Researcher: The target is ribonuclease VapC from bacteria, the toxin half of a toxin-antitoxin pair. The binder is an 82-residue minibinder.
Target sequence: MSPVLLDTGPLVALVVGTDARHGWAIDQLKSMAPPLITCEAVIAEACFLLKREKLDPTEVIRLARAGLFEVRFDFGREAAVLQELMTRYRDQPMSFADACLVRLAELHPQSSVWTLDRDFKIYRRNRRSSIPLISPFD
Starting binder sequence: MKKALKEMKKELKELEKKFKEIEKKYEKDDEDDDLKEAIRDLIEDARAALEEGASEAWIYALLIMVEIAIKKLEKKIKKKKK

This is the structural model for those sequences.
């Protein structure tokens, strides 16, 4: 099974049962092998968005503890690469979480990024290579 | 493994019971049909996952999602009473 890198969009879609992409996210997850791989930046974004939905943000933590996903990202080791990535894409809407996921895609060359964000079509791993995506858009 | 499976089955039964109580109490309320249907689908997915022996991670995630959706439904119903 290829590693799946979890972005904020699908994580929120799973938790918010009335999200337009909820059914799609559940169907995609059925074909995946937990744990998914992510970073604290994604967790922070998901917690923020759940709070705005008036849901309990600790539910994200419960999902991690259940084994749905885990963090495999070391900011201290990757800071130089992250600075370079965010500088390279400063004219794009690349968030810190996006930069971390691009770096995770470099660290896990057989992985795909699970995302709802079309901007991942713009980002490149290893400067040149398109990033394999799991997304509802073609 | 067997201990976790027993606990997950118990939790699903408790969540199903809670949802059925909500449905009975508010059965004439056609609002929130999307959320009620999402809860039914998640419960069915959790039951199927338990019967098929899916991973603990997947089953627990489904149970958490059921609980979240039920809590949201309860909040929406309380708001209507205000």
């Amino acid at each position: 099974m290829s590693p799946v890198l979890l972005d904020t969009g699908p994580l929120v879609a799973l938790v918010v049962g009335t999200d337009a992409r909820h059914g799609w996210a559940i169907d995609q997850l059925k074909s995946m092998a937990p744990p998914l791989i992510t970073c604290e930046a994604v967790i922070a974004e998901a917690c923020f968005l759940l709070k705005r939905e008036k849901l309990d943000p600790t539910e994200v933590i419960r999902l991690a503890r259940a084994g749905l996903f885990e963090v495999r990202f070391d900011f201290g080791r990757e800071a130089a690469v992250l600075q370079e990535l965010m500088t390279r894409y400063r004219d794009q809407p690349m968030s810190f979480a996006d930069a971390c996921l691009v770096r995770l895609a470099e660290l896990h060359p057989q992985s795909s990024v699970w995302t709802l964000d079309r901007d991942f079509k713009i980002y490149r791993r290893n400067r040149r290579s398109s990033i394999p995506l799991i997304s509802p858009f073609d | 493994m067997k201990k976790a499976l027993k606990e997950m089955k118990k939790e699903l039964k408790e969540l199903e019971k809670k949802f059925k109580e909500i449905e009975k109490k508010y059965e004439k309320d056609d609002e929130d049909d999307d959320l009620k249907e999402a809860i039914r689908d998640l419960i069915e997915d959790a039951r199927a996952a338990l019967e098929e022996g899916a991973s603990e991670a997947w089953i627990y995630a489904l149970l958490i999602m059921v609980e979240i959706a039920i809590k949201k439904l309860e909040k929406k119903i309380k708001k209507k009473k205000k």
How does this starting design sit on the target?

Modeller: It uses two helices, its second and third. In the model, the second helix places Leu35 on target Thr18, Ala38 on Gly17 and Leu42 on His22 and Ile26, while Asp45 forms a salt bridge with Lys30. The third helix supplies most of the rest. Ala57, Trp58, Ala61, Ile64, Met65 and Ile68 pack along the target from Pro34 and Leu29 to Val15 and Leu55, and Glu67 and Lys71 form salt bridges with Arg62 and Glu59. Near the end of that helix, Lys72 and Lys75 hydrogen-bond to Thr18 and to the backbone of Lys54.

Researcher: How far can these contacts be trusted?

Modeller: Every structure and every ranking discussed here comes from computation, not from a laboratory measurement, so whether any of these designs really binds is unknown. Each mutant is compared with the parent, meaning the best design so far.

Researcher: Start on the second helix, then. What does Leu42Lys do?

Modeller: It falls far behind the parent in the prediction. Leu42 packs on target His22 and Ile26, and with lysine the model no longer settles on a definite placement for the binder. A likely reason is that a charged side chain is a poor replacement for a greasy one beside Ile26. The parent stays as it is.

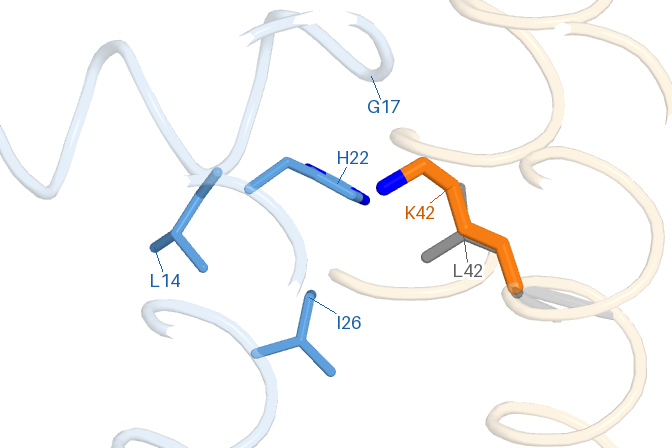
Close-up of Leu42Lys laid onto the parent's pose, with the old side chain in gray, the new one in orange and target residues Leu14, Gly17, His22 and Ile26 in blue. Only one of the repeated predictions is pictured each time, with dashes for its possible hydrogen bonds; some don't hold up in repeat predictions, and the text doesn't count them.

Researcher: Now the third helix. Ala57 is a small residue near its start. What about Ala57Gln?

Modeller: The mutation is predicted to be strongly damaging. Ala57 rests against target Pro34 and Gly67, and the glutamine version has no well-defined binding arrangement from which to read new contacts. Glutamine is both larger and more polar than alanine, and this mutant can't say which property matters. The parent is unchanged.

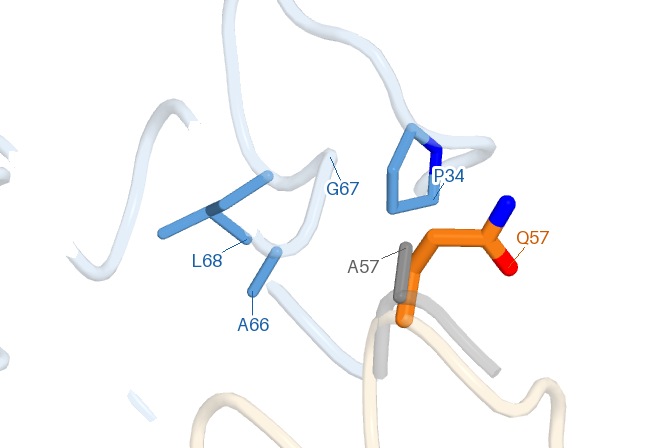
Close-up of Ala57Gln, with target residues Pro34, Ala66, Gly67 and Leu68.

Researcher: And Ile68Arg, further along the same helix?

Modeller: Predicted affinity decreases by a wide margin. In the parent, Ile68 packs on target Val15, Leu55 and Glu59. Arginine could in principle pair with Glu59, yet the predicted complex loses its definition. Perhaps the charge costs more beside Val15 and Leu55 than the glutamate can repay. The isoleucine stays.

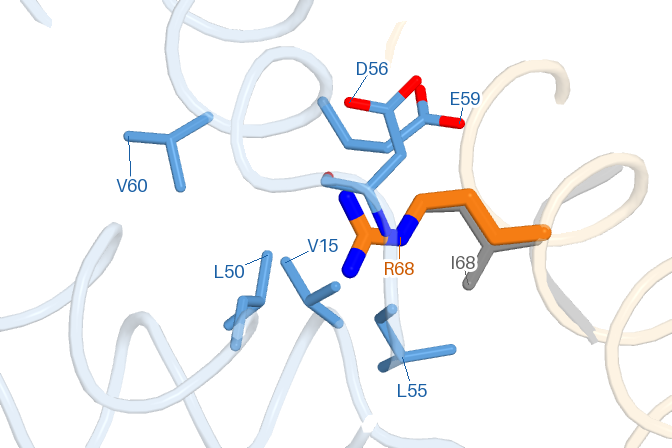
Close-up of Ile68Arg laid onto the parent's pose, with target residues Val15, Leu50, Leu55, Asp56, Glu59 and Val60.

Researcher: Glu67 is one of the charged positions. What happens with Glu67Arg?

Modeller: This mutant scores far below the parent. Glu67 forms a salt bridge with target Arg62, and the mutation puts a positive charge where the negative one was. Repulsion between the two arginines probably contributes, though the prediction offers no dependable pose in which to see it. Glutamate is kept.

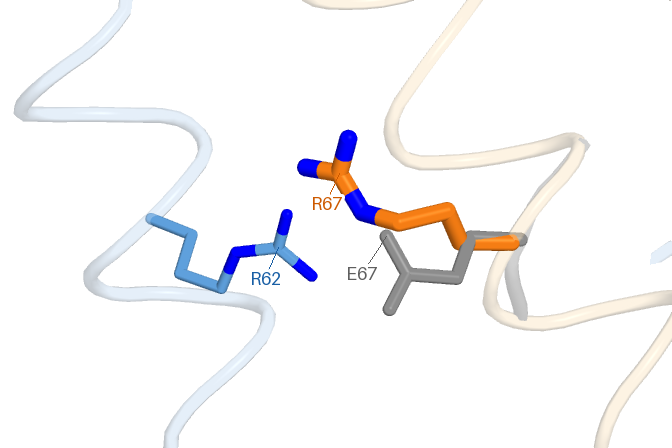
Close-up of Glu67Arg laid onto the parent's pose, with target residue Arg62.

Researcher: Back to position 57, with a much smaller change: Ala57Ser.

Modeller: It is computed to be highly unfavorable, as glutamine is. Serine is only slightly larger than alanine, so bulk alone is an unconvincing explanation for both results. What the two replacements share is polarity, which may suit the contact with target Pro34 and Gly67 poorly. Here too the binding pose becomes uncertain, and the parent keeps its alanine.

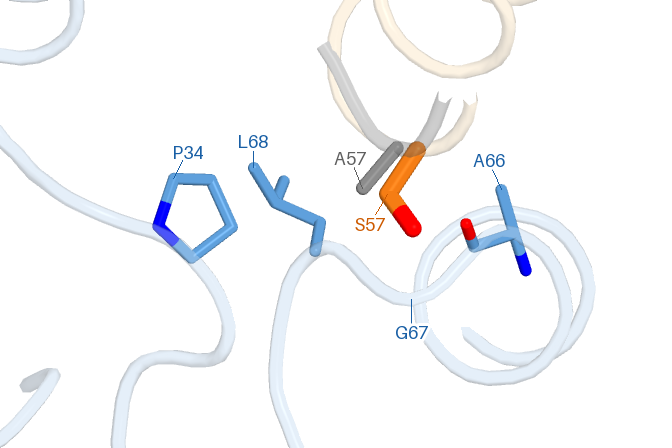
Close-up of Ala57Ser laid onto the parent's pose, with target residues Pro34, Ala66, Gly67 and Leu68.

Researcher: What if the charge at 67 is kept but the side chain is shortened, as in Glu67Asp?

Modeller: The mutation is predicted to be tolerated, with a ranking about level with the parent's. Aspartate still forms the salt bridge with target Arg62, although it also lies near the like-charged Glu59. Set beside the arginine mutant, this suggests that the negative charge matters more than the exact length. With no clear gain, the mutation isn't carried forward.

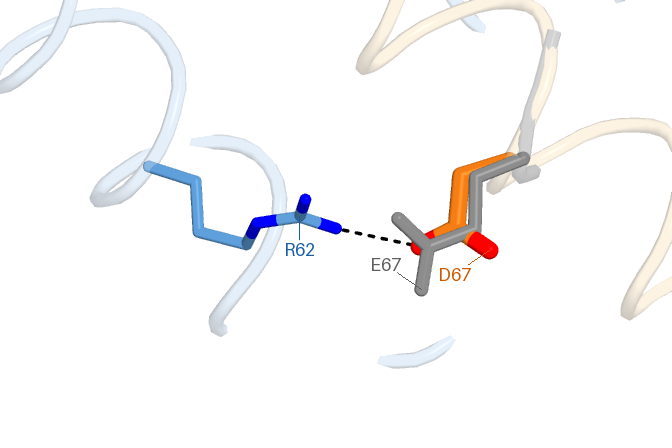
Close-up of Glu67Asp, with target residue Arg62.

Researcher: On the second helix, Ala38 faces target Gly17. How does Ala38Leu fare?

Modeller: It comes out far behind in the prediction. Leucine is just as nonpolar as alanine but considerably larger, so a shortage of room near Gly17 is the natural suspicion. The model doesn't show where the leucine would go, because the docked arrangement is no longer reliable. Alanine remains in the parent.

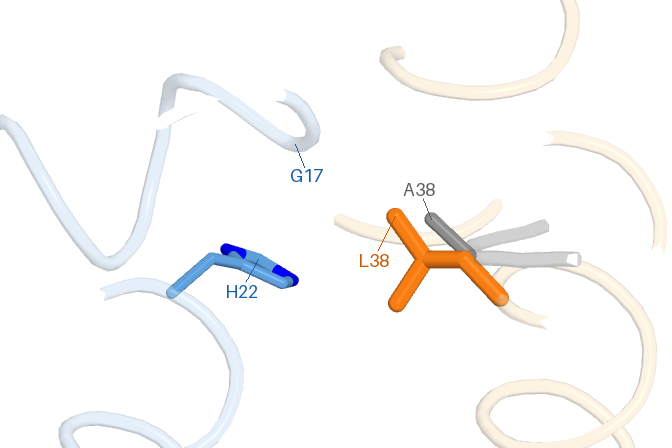
Close-up of Ala38Leu, with target residues Gly17 and His22.

Researcher: Met65 sits mid-interface on the third helix. What does Met65Arg do?

Modeller: Its predicted affinity is much lower than the parent's. Met65 packs on target Leu14 and Ile26, both nonpolar, and arginine brings a positive charge to that spot. The likely cost is burying that charge among greasy neighbors, and the complex is no longer predicted with any certainty. The parent is unchanged.

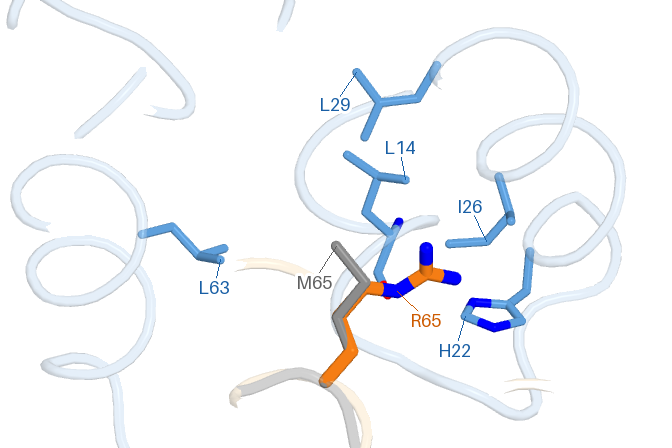
Close-up of Met65Arg laid onto the parent's pose, with target residues Leu14, His22, Ile26, Leu29 and Leu63.

Researcher: Lys71 pairs with target Glu59 but also lies close to Arg62. Does Lys71Glu help or hurt?

Modeller: It is predicted to be severely damaging. Lysine has an attractive partner in Glu59 and an awkward like-charged neighbor in Arg62. Glutamate would reverse both relationships, and the result suggests that the link to Glu59 counts for more. No trustworthy pose remains to confirm that, and lysine stays.

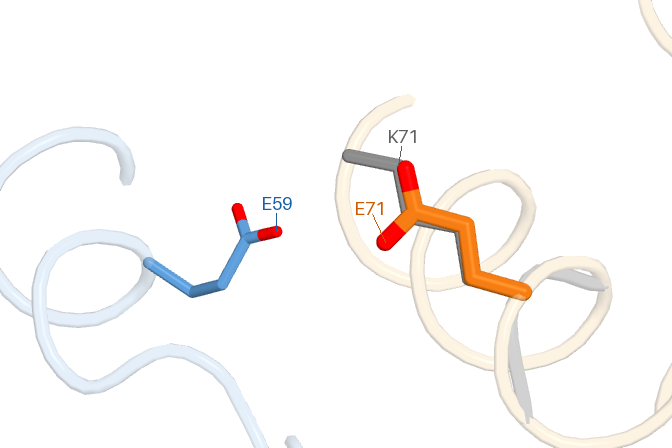
Close-up of Lys71Glu laid onto the parent's pose, with target residue Glu59.

Researcher: Ala69 has no steady contact with the target. What does Ala69Asn change?

Modeller: It comes out far ahead in the prediction and becomes the new parent. The asparagine side chain hydrogen-bonds to the backbone of target Val15 and Gly17, where alanine offered nothing. Met65 loses its contact with Ile26 in the new model, so the gain comes despite a small loss of packing. Those new hydrogen bonds are the most plausible source of the improvement.

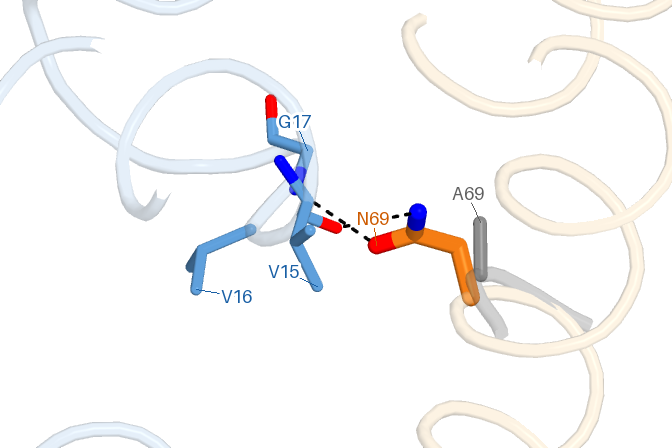
Close-up of Ala69Asn, with target residues Val15, Val16 and Gly17.

Researcher: With Asn69 in place, Met65 touches only Leu14. What does Met65Phe do?

Modeller: It scores about level with the new parent. Phenylalanine packs on target Leu14, Val15, Ile26 and Leu63, a much broader set of contacts, yet the ranking barely moves. The contacts don't explain why the extra packing earns nothing. They do show that an aromatic, uncharged side chain is accepted where arginine is not. Methionine is retained.

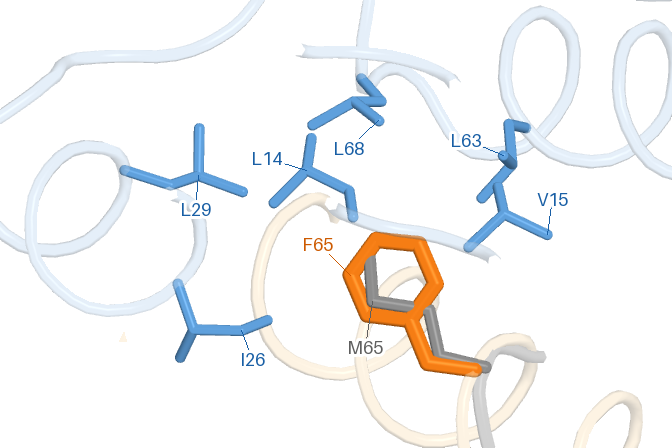
Close-up of Met65Phe, with target residues Leu14, Val15, Ile26, Leu29, Leu63 and Leu68.

Researcher: Met1 is in the loop at the very start of the binder. What about Met1Ile?

Modeller: Predicted affinity is essentially unchanged. Neither methionine nor isoleucine has a steady contact with the target, so a neutral result is what one would expect. The parent keeps Met1.

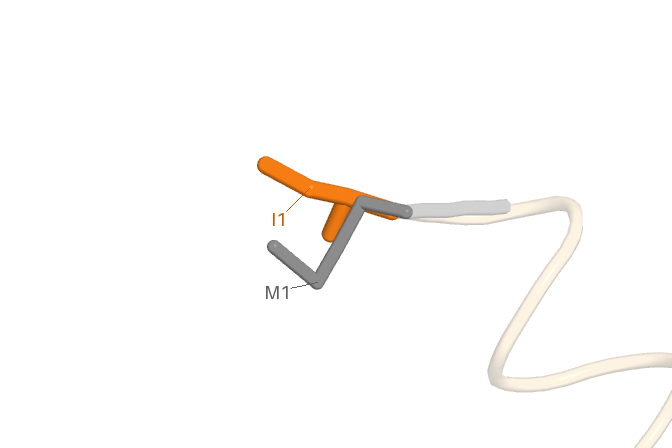
Close-up of Met1Ile, with no target residue close enough to be drawn.

Researcher: Trp58 lies across target Leu29 and Lys30. How does Trp58Asp rank?

Modeller: It ranks far below the parent. Aspartate might be expected to attract Lys30, but any such attraction doesn't rescue the mutant, and the predicted pose becomes indistinct. A small, charged side chain is a poor partner for Leu29, which may be the larger part of the problem. Tryptophan stays for now.

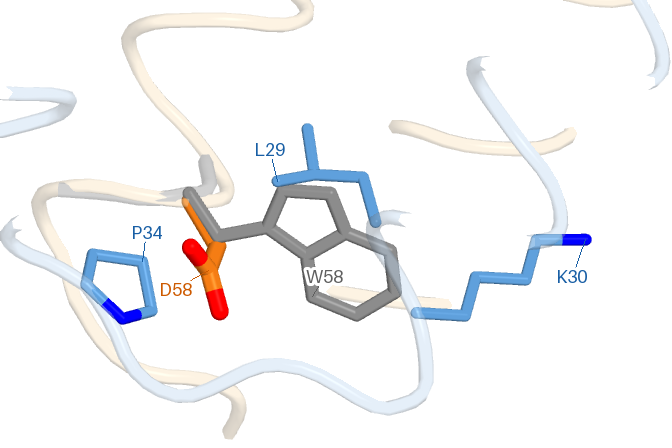
Close-up of Trp58Asp laid onto the parent's pose, with target residues Leu29, Lys30 and Pro34.

Researcher: Arginine has been tried at position 68. Is Ile68Tyr any different?

Modeller: Not in its result: the mutation is computed to be very unfavorable. Tyrosine is uncharged, so charge can't be the whole story at this position. Both replacements are larger and more polar than isoleucine, and either property could disturb the fit against target Val15, Leu55 and Glu59. Once more the model can't place the binder with confidence, and Ile68 is kept.

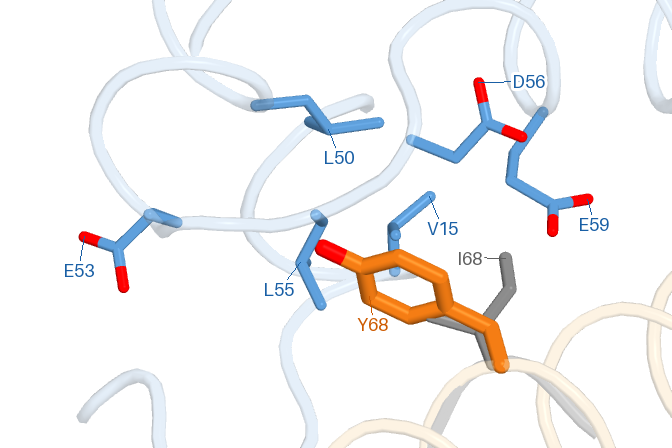
Close-up of Ile68Tyr laid onto the parent's pose, with target residues Val15, Leu50, Glu53, Leu55, Asp56 and Glu59.

Researcher: What about an aromatic residue at 42, as in Leu42Tyr?

Modeller: It comes out plainly behind, though not as far as the collapses seen elsewhere. The pose survives: tyrosine packs on target Gly17 and His22 and hydrogen-bonds to the backbone of Leu14, Val15 and Gly17. What disappears is the contact with Ile26. Losing that nonpolar contact may outweigh the added hydrogen bonds, so the parent holds on to leucine.

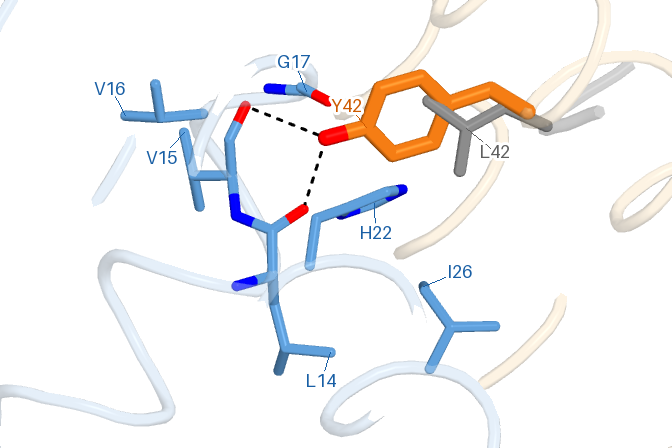
Close-up of Leu42Tyr, with target residues Leu14, Val15, Val16, Gly17, His22 and Ile26.

Researcher: Asp45 has a salt bridge with target Lys30. What does Asp45Tyr do to the ranking?

Modeller: Very little; the mutant is predicted to perform on a par with the parent. The salt bridge goes, and tyrosine packs on Ile26 and Lys30 instead. One kind of contact seems to compensate for the other, which makes this position look adaptable. Aspartate stays.

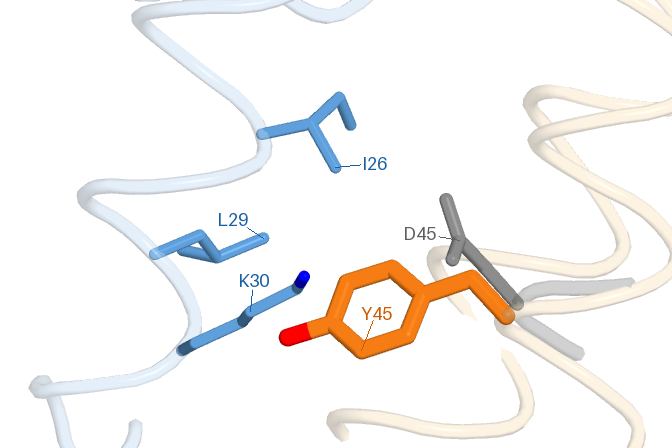
Close-up of Asp45Tyr, with target residues Ile26, Leu29 and Lys30.

Researcher: Asn69 hydrogen-bonds to the target backbone. Can lysine do the same job, in Asn69Lys?

Modeller: Apparently not, since the mutation is predicted to be heavily damaging. Lysine is polar too, but it is longer and carries a positive charge, and either feature may be unwelcome beside Val15 and Gly17. The hydrogen bonds made by asparagine can't be traced in the mutant, which lacks a settled pose. Asn69 remains.

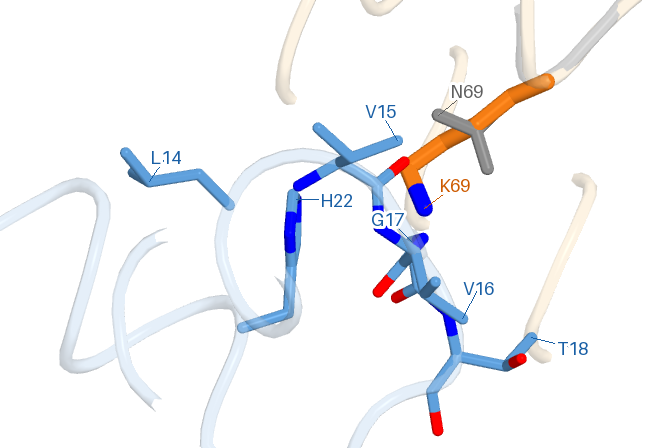
Close-up of Asn69Lys laid onto the parent's pose, with target residues Leu14, Val15, Val16, Gly17, Thr18 and His22.

Researcher: Return to position 58, this time with a smaller nonpolar residue: Trp58Leu.

Modeller: This one is predicted to be advantageous, by a clear margin though not a dramatic one, and it becomes the parent. Leucine keeps the packing on target Leu29 but gives up the contact with Lys30. Asp45 now packs on Lys30 as well as forming its salt bridge there. Leucine's nonpolar character suits Leu29, but the contacts alone don't show why it should beat tryptophan.

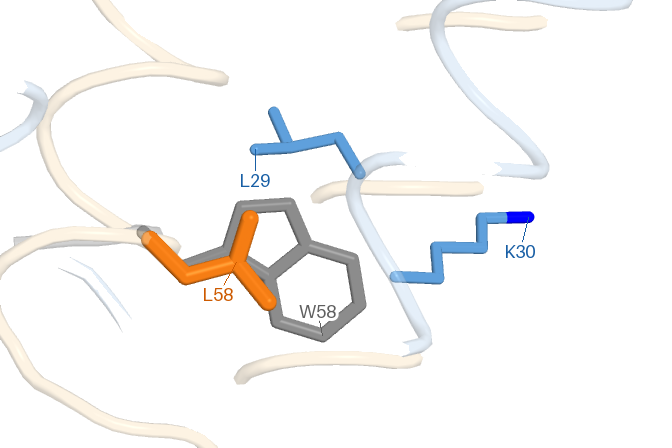
Close-up of Trp58Leu, with target residues Leu29 and Lys30.

Researcher: Which design is the overall best, and what does it carry?

Modeller: It is this latest parent, the starting design with Ala69Asn plus Trp58Leu. It ranks far above the start, and its interface is predicted with confidence.
Final binder sequence: MKKALKEMKKELKELEKKFKEIEKKYEKDDEDDDLKEAIRDLIEDARAALEEGASEALIYALLIMVEINIKKLEKKIKKKKK

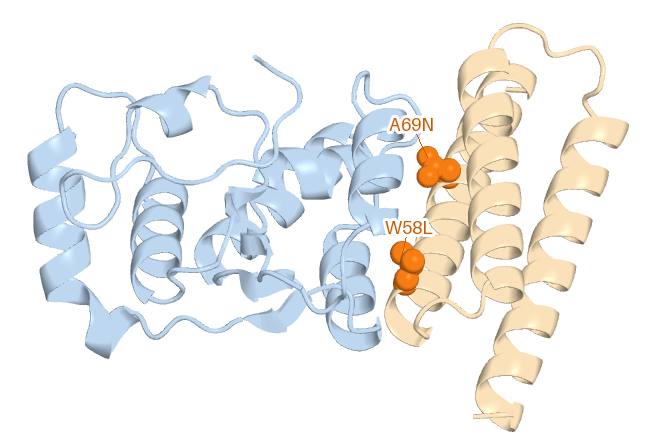
The whole final complex, with the target in pale blue, the binder in pale orange and the side chains that differ from the start shown as orange spheres.

Researcher: So what does this target want from a binder?

Modeller: The predictions favor a nonpolar core with well-placed charges around it. Leu42, Leu58, Met65 and Ile68 carry much of that core, against target Ile26, Leu29, Leu14, and Val15 with Leu55. Charged replacements fail badly at all four. Size and shape matter too, but differently at each place: 65 accepts phenylalanine, 58 does better with leucine than with tryptophan, and 42 and 68 both lose out with tyrosine.

Researcher: And the small residues?

Modeller: Ala38 and Ala57 are best left alone. Leucine is too much at 38, probably because of its size, while 57 rejects even serine, which points to polarity. Position 69 wants asparagine, whose side chain reaches the backbone of Val15 and Gly17; alanine makes no such contact, and lysine is predicted to be far worse.

Researcher: How should the charges be arranged?

Modeller: Position 67 needs a negative charge facing target Arg62, and either glutamate or aspartate will do. Position 71 favors lysine facing Glu59. Reversing the charge at either place is predicted to be costly. Position 45 is more forgiving, as aspartate and tyrosine rank alike beside Lys30. Leu35, Ala61, Ile64 and Lys72 also touch the target in the final model, but no mutation tests them here, so their importance remains open.